Mutating a nanobody against a Planctomycetaceae protein

The target is a Planctomycetaceae protein, or possibly one domain of it, annotated "Signal peptide prediction".

Target sequence: MIIQILKWIWVSPWSLVGLVIGLISCSTGGSGRRVDHTLEFQGGLACWLLERTPIGAIAITVGHVILARNQAALDFTRNHERVHVKQYEKWGPLFVPAYFLLSGIVWMRGGKAYRDNPFEVEAFAIDDPHNHRPIV

Starting nanobody, numbered sequentially like the target: QVQLQESGGGLVQAGGSLRLSCVASGRISSLSGTVWFRQAPGKERKFVAAITDFFPTYAESVKGRFTISRDNAKNTVHLQMNSLKPEDTAVYYCHSRDEKTDDEYWGKGTQVTVSS

A model of the two together, with the target as the first chain:
């Protein structure tokens, strides 16, 4: 209990940002639930924001919060996104700056900013959603 | 085409050490990184450790006991396994992805057996 509270504090502001988006998602037609020490939200504002991402994301992790377009997207990506939760817990508030810096370096070296990002290499190595089932 | 070859597996007593090697050959200049997986009998293949140009990462079950390192001069990735436990018994595979073609390459695996 107390260790998880400390992790939430350490990863703030990102966990707070995720929570706010998730709560608004509940107010705008979506739903949320607690899974272990994370919060999961689908639909509503979360869906609206994800539809407008340049990469066409179906789910995203913000601190301890997983946001998805719908329940199917949430179920499909849960284990992959939970790797990002642990990365947030390790890097704290620096995770987002580090993620973008490393993606930028990868892109400048001629690699793929998303897929070759070391945080994504780890996440896909642990759980690649495409190995579970075909993409809908 | 790229080929990956693991070596260094074997039988060791609990508490012992082994060093695995993964040697890459062929068109290797575009490989992004190397990942070690392991598969125990009757179980799913699981992540062990990865190394890229930036930093290594480890599964929680091996953190502090295993060290992954890279020798670019020999196109070899090593996995140093210390304080081995019977739970570490598995076939260990190395895996790499070509960052330009997205082709994936796997080694044939090397058996690691840790006796109590």
């Amino acid at each position: 209990m107390i260790i998880q509270i400390l992790k939430w504090i350490w990863v703030s502001p990102w966990s707070l940002v995720g929570l706010v988006i998730g709560l608004i998602s509940c107010s705008t037609g979506g739903s949320g639930r607690r899974v272990d020490h994370t919060l999961e939200f689908q639909g509503g504002l979360a869906c609206w924001l994800l539809e407008r991402t340049p990469i066409g994301a179906i789910a995203i992790t913000v601190g301890h919060v997983i946001l998805a377009r719908n329940q199917a997207a949430l179920d499909f990506t849960r284990n992959h996104e939970r790797v990002h939760v642990k990365q947030y817990e390790k890097w704290g508030p620096l995770f987002v700056p580090a993620y973008f810096l490393l993606s930028g370096i990868v892109w400048m070296r001629g690699g793929k900013a998303y897929r070759d990002n070391p945080f994504e290499v780890e996440a896909f190595a642990i759980d690649d959603p495409h190995n579970h089932r075909p993409i809908v | 085409q790229v080929q990956l070859q693991e070596s260094g597996g074997g039988l060791v007593q609990a508490g012992g050490s082994l060093r695995l090697s993964c040697v890459a050959s062929g068109r290797i200049s575009s490989l992004s990184g190397t990942v070690w997986f392991r598969q125990a009998p009757g179980k799913e293949r699981k992540f062990v450790a990865a190394i890229t140009d930036f930093f290594p990462t480890y599964a929680e079950s091996v953190k502090g006991r295993f060290t992954i390192s890279r020798d670019n001069a020999k196109n070899t990735v090593h996995l140093q396994m210390n304080s081995l436990k019977p739970e570490d018994t598995a076939v260990y595979y190395c895996h790499s992805r070509d960052e330009k073609t997205d082709d994936e390459y796997w080694g044939k695996g090397t058996q690691v057996t840790v006796s109590s």

All structures and binding changes here were computed from modelled interfaces, not measured.

1. The first candidate, Ser32→Glu/Val35→Met, was expected to be a much weaker binder than the starting nanobody, the initial reference. It could not be placed reliably on the target. In CDR1, Ser32 had grazed target Asp116 and Val35 had rested against target Ala125. Glutamate may have been repelled by the aspartate, or methionine may have been too long for its spot.

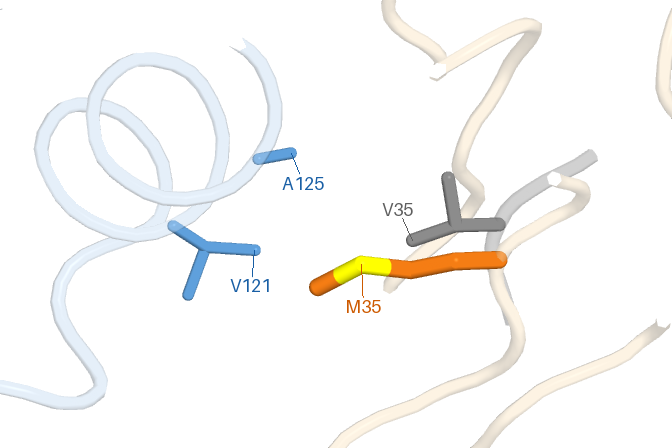
Val35→Met near target Val121 and Ala125, with the old side chain gray, the new one orange and target residues blue. Dashes in these pictures mark polar contacts in a single prediction; the discussion ignores those that don't recur across predictions.

2. Asp53→Ser/Phe54→Tyr/Thr57→Tyr, all in CDR2, greatly reduced predicted binding and gave no dependable pose. In the reference, Asp53 formed a salt bridge with target Arg109, Thr57 lay against target Glu122, and Phe54 covered target Leu102, Ile105, Val106 and Pro118. A tyrosine hydroxyl could be costly on that nonpolar patch, though the other mutations may have contributed.

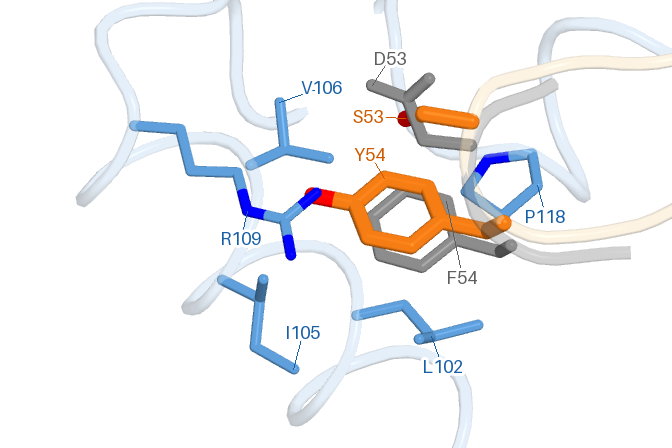
Phe54→Tyr and Asp53→Ser, overlaid on the reference pose, with target Leu102, Ile105, Val106, Arg109 and Pro118.

3. With Thr52→Val/Phe55→Arg/Lys100→Val, the candidate was far inferior by the score, and its placement was uncertain. Thr52 and Lys100 had made only glancing contacts, whereas Phe55 had nestled against target Trp91, Leu102, Pro118 and Phe119. Putting a charge among those hydrophobic side chains seemed the likeliest problem.

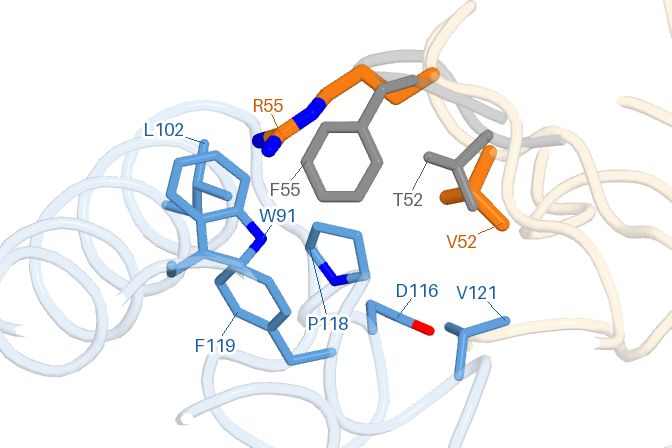
Phe55→Arg and Thr52→Val, overlaid on the reference pose, with target Trp91, Leu102, Pro118, Phe119 and Val121.

4. Phe55→Ile/Thr57→Ala was expected to hurt badly. No reliable complex emerged, although position 55 stayed hydrophobic. Branched isoleucine may have been a poor stand-in for a flat ring beside target Trp91 and Phe119, and alanine offered less surface to target Glu122.

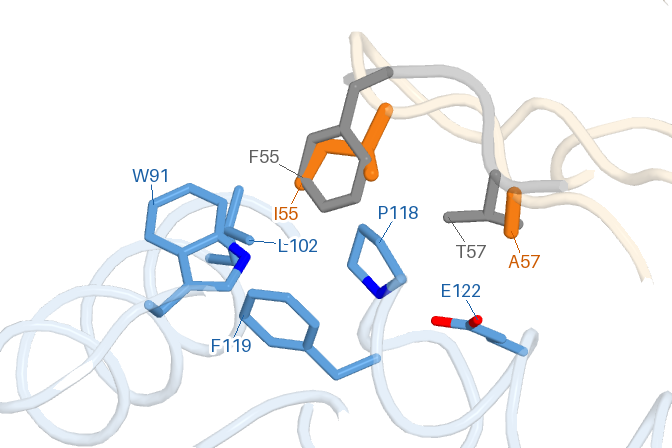
Phe55→Ile and Thr57→Ala with target Trp91, Leu102, Pro118, Phe119 and Glu122.

5. Predicted binding fell sharply with Ser32→Gly/Phe54→Met/Thr57→Leu. The pose was too uncertain to read new contacts from. Methionine is nonpolar but flexible, and perhaps could not cover target Leu102, Ile105, Val106 and Pro118 as the rigid ring had. Glycine could also have loosened CDR1, and leucine changed the shape facing target Glu122.

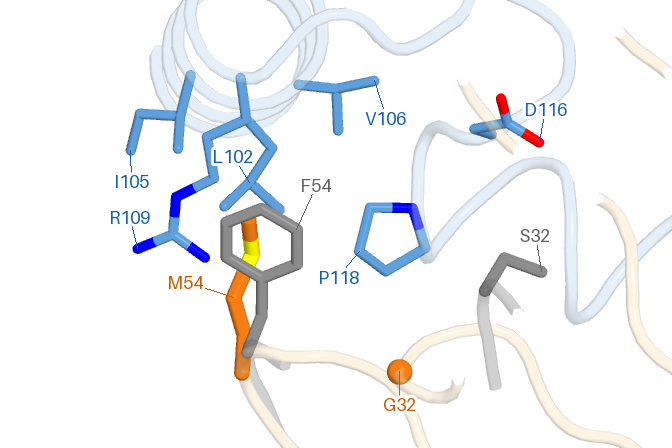
Phe54→Met and Ser32→Gly with target Leu102, Ile105, Val106, Arg109, Asp116 and Pro118.

6. Phe54→Gly/Phe55→Tyr made a far weaker predicted binder, with no trustworthy pose. Glycine removed the side chain that had lain on the target helix carrying Leu102, Ile105 and Val106, while tyrosine added a polar group next door. Together they probably dismantled much of CDR2's hydrophobic contact.

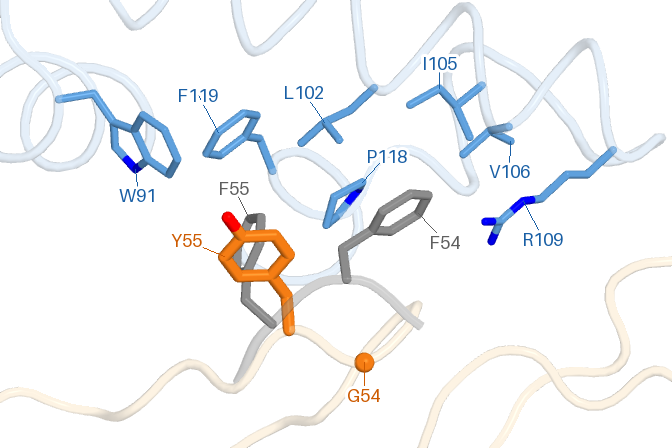
Phe55→Tyr and Phe54→Gly, overlaid on the reference pose, with target Trp91, Leu102, Ile105, Val106, Pro118 and Phe119.

7. Arg97→Met/Asp102→Phe, in CDR3, proved far inferior by the score and left the binding mode unresolved. The nanobody's Arg97 had formed a salt bridge with target Asp116, and its Asp102 another with target Lys112. Losing these charge pairs plausibly outweighed any relief from removing Arg97's positive charge near target Lys112 and Arg115.

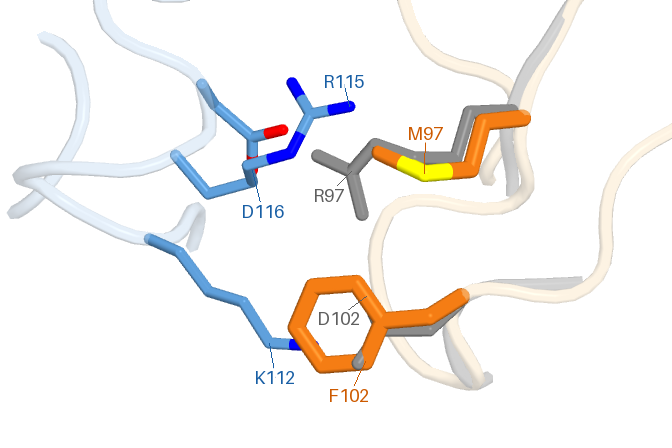
Arg97→Met and Asp102→Phe, overlaid on the reference pose, with target Lys112, Arg115 and Asp116.

8. Thr57→Ile/Glu99→Ala/Glu104→His improved predicted binding. The nanobody shifted, with Ile57 reaching target Pro118 as well as Glu122, and Thr52 also settling on Pro118. Glu99 had pressed its negative charge against target Asp116, whereas Ala99 only brushed that residue and Lys112. His104 lightly touched target Arg115 and Ile135, where glutamate had made no lasting contact. Less repulsion and more nonpolar packing could both have helped. All three mutations were carried into the new reference.

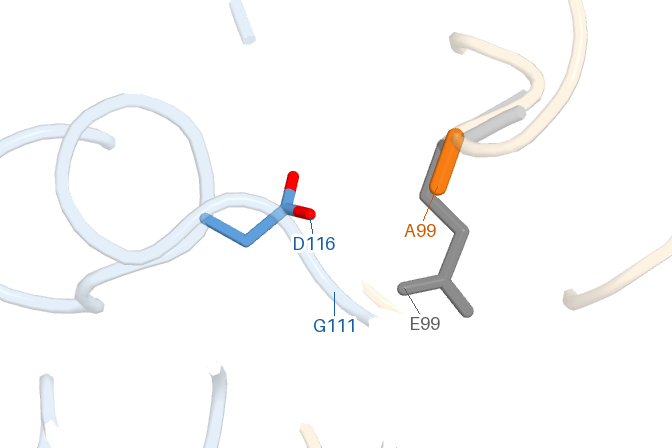
Glu99→Ala with target Gly111 and Asp116.

9. Arg97→Trp/Asp102→Thr was expected to hurt relative to this reference. Trp97 hydrogen-bonded to target Asp116 and leaned on target Val121, but gave up arginine's salt bridge to Asp116 and its packing against target Arg115. Thr102 met target Lys112, which the nanobody's Asp102 no longer steadily engaged, while Thr52 lost its hold on target Pro118. The new contacts apparently did not repay these losses.

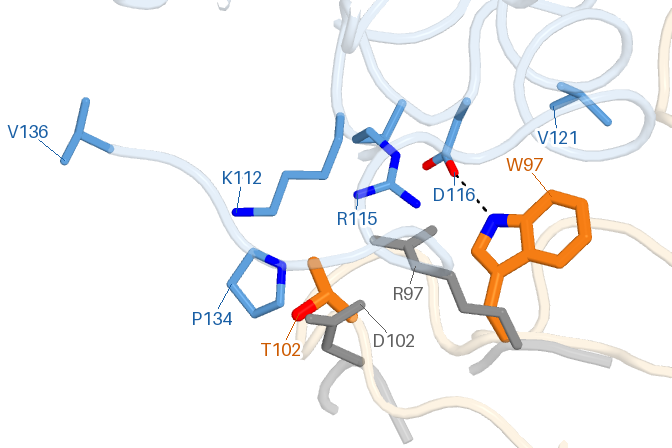
Arg97→Trp and Asp102→Thr with target Lys112, Arg115, Asp116 and Val121.

10. The Ala50→Ser/Phe54→Lys candidate had much reduced predicted binding and no credible placement. Ala50 had only skimmed target Val121, so suspicion fell mainly on lysine. It brought a charge to the hydrophobic patch of target Leu102, Ile105, Val106 and Pro118, not far from positively charged Arg109.

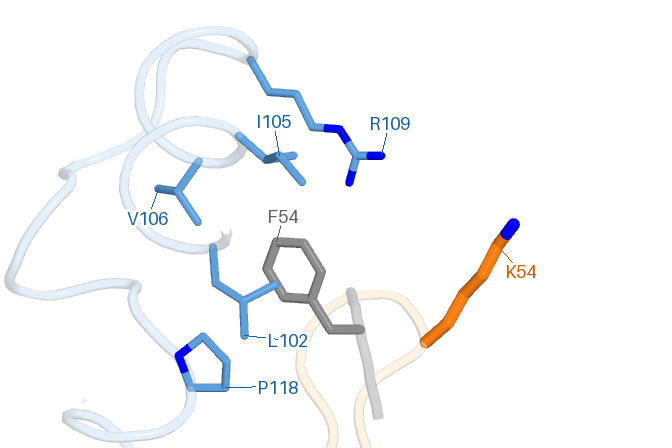
Phe54→Lys, overlaid on the reference pose, with target Leu102, Ile105, Val106, Arg109 and Pro118.

11. Val35→Thr/Asp102→Ser was inferior by the score. Threonine grazed target Ala125 just as valine had in the reference, and neither aspartate nor serine at nanobody position 102 held a steady contact. The contacts did not explain the decline.

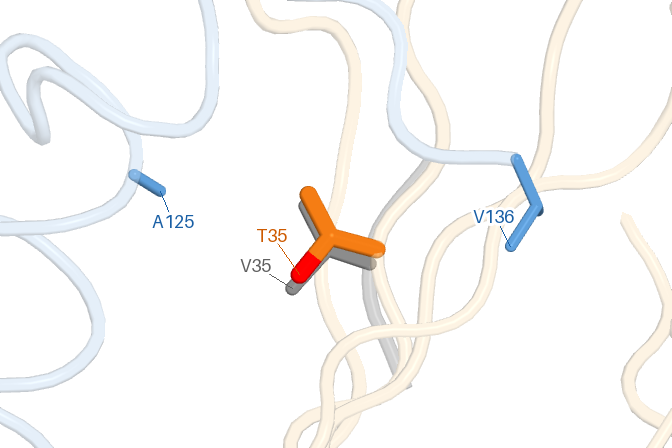
Val35→Thr with target Ala125 and Val136.

12. Ser32→Phe/Thr52→Ala was expected to give a stronger binder. Ser32 had made no lasting contact in the reference, but Phe32 spread across target Val106, Arg109, Gly110, Gly111 and Asp116. Glycines leave their backbone exposed, which may suit a flat ring. Ala52 kept the contact with target Pro118. As the pose shifted, Ile57 gained target Val121, and Phe54 traded target Leu102, Val106 and Pro118 for Arg109. The new CDR1 surface probably outweighed those losses, and this candidate became the reference.

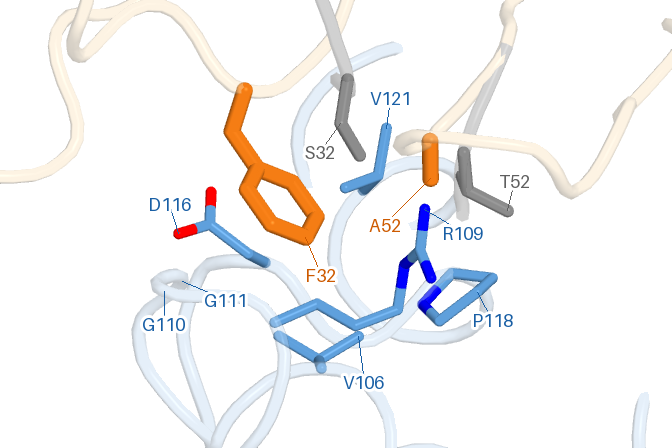
Ser32→Phe and Thr52→Ala, with the previous binder overlaid on the new pose, beside target Val106, Arg109, Gly110, Gly111, Asp116 and Pro118.

13. Gly33→Ser/Ala52→Thr/Asp53→Leu was superior by the score. Ser33 reached target Val121, where glycine had made no steady contact, and the restored Thr52 touched both Val121 and Pro118. Leu53 exchanged the salt bridge to target Arg109 for packing on target Val106, so that bridge was dispensable here. The pose moved again, returning Phe54 to target Leu102, Val106 and Pro118. Phe32 left Val106, and framework Phe37 and Arg45 left target Pro129. Fuller coverage of the hydrophobic surface likely explained the gain, and all three mutations entered the reference.

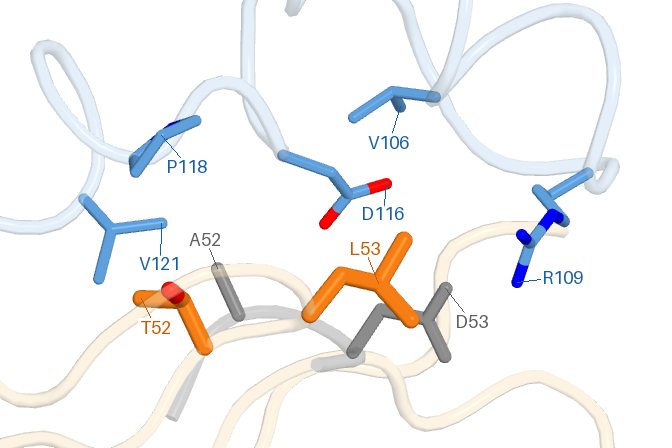
Ala52→Thr and Asp53→Leu with target Val106, Arg109, Pro118 and Val121.

14. Phe32→Ala/Phe55→Arg/Ile57→Ala was expected to hurt severely, and the complex could no longer be modelled with confidence. The mutations removed the ring lying on target Arg109, Gly110, Gly111 and Asp116, placed a charge where Phe55 had met target Leu102 and Pro118, and shortened the side chain against target Glu122. Any of these could have contributed.

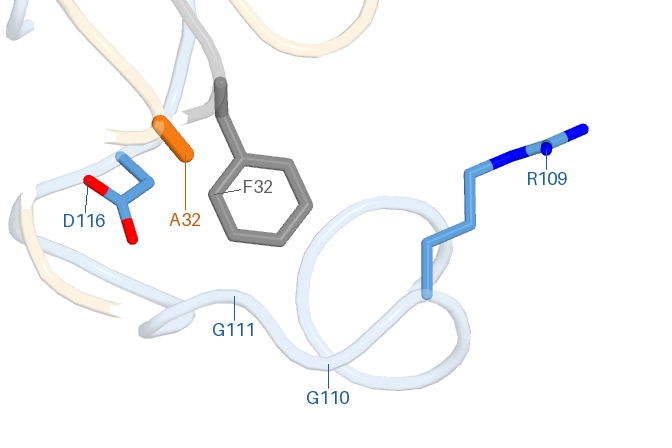
Phe32→Ala with target Arg109, Gly110, Gly111 and Asp116.

15. Predicted binding was greatly reduced by Phe32→Glu/Ser33→Met. Glu32 formed a salt bridge with target Arg109 but surrendered the ring's broad packing, and Met33 lay against target Asp116 instead of Val121. Phe55 gained target Trp91, while Thr52 lost target Val121 and Arg97 moved away from target Arg115. A charge pair seemed a poor substitute for a well-fitted surface, and the reference was retained.

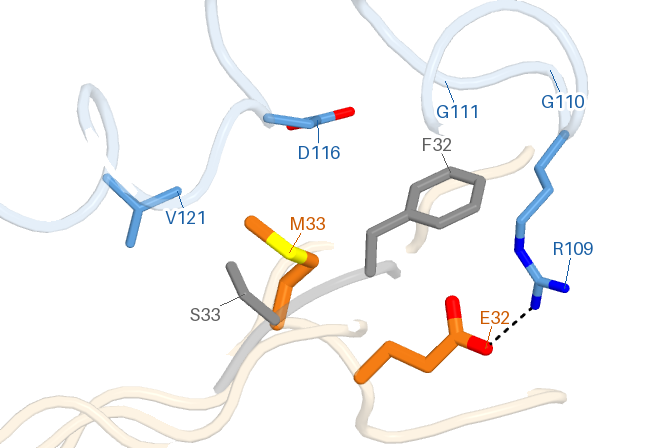
Phe32→Glu and Ser33→Met with target Arg109, Gly110, Gly111, Asp116 and Val121.

Candidate 13 was the best overall, with a confidently modelled interface and much stronger predicted binding than the start. It carried Ser32→Phe/Gly33→Ser/Asp53→Leu/Thr57→Ile/Glu99→Ala/Glu104→His.

Final sequence: QVQLQESGGGLVQAGGSLRLSCVASGRISSLFSTVWFRQAPGKERKFVAAITLFFPIYAESVKGRFTISRDNAKNTVHLQMNSLKPEDTAVYYCHSRDAKTDDHYWGKGTQVTVSS

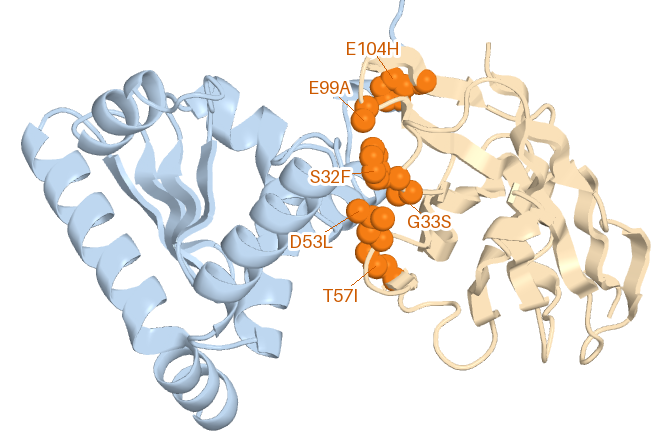
The final complex, with the target pale blue, the nanobody pale orange and side chains that differ from the start as orange spheres.

Because mutations were always made in groups, the preferences at individual positions remained inferences. The predictions favored phenylalanines at nanobody positions 54 and 55, over the target's hydrophobic surface around Leu102 and Pro118, and at 32, over target Arg109, Gly110, Gly111 and Asp116. Around these they favored aliphatic Leu53 on target Val106 and Ile57 on target Glu122, with small Ser33 and Thr52 against target Val121. Framework Phe37 and Phe47, never varied, lay on target Ala125, and Phe47 also on Ile126. The charge pair to preserve was Arg97 with target Asp116, alongside a small neutral residue at nanobody position 99. The predictions argued against replacing any of the CDR phenylalanines, especially with charged or tiny residues, against removing Arg97, and against placing acidic side chains close to target Asp116.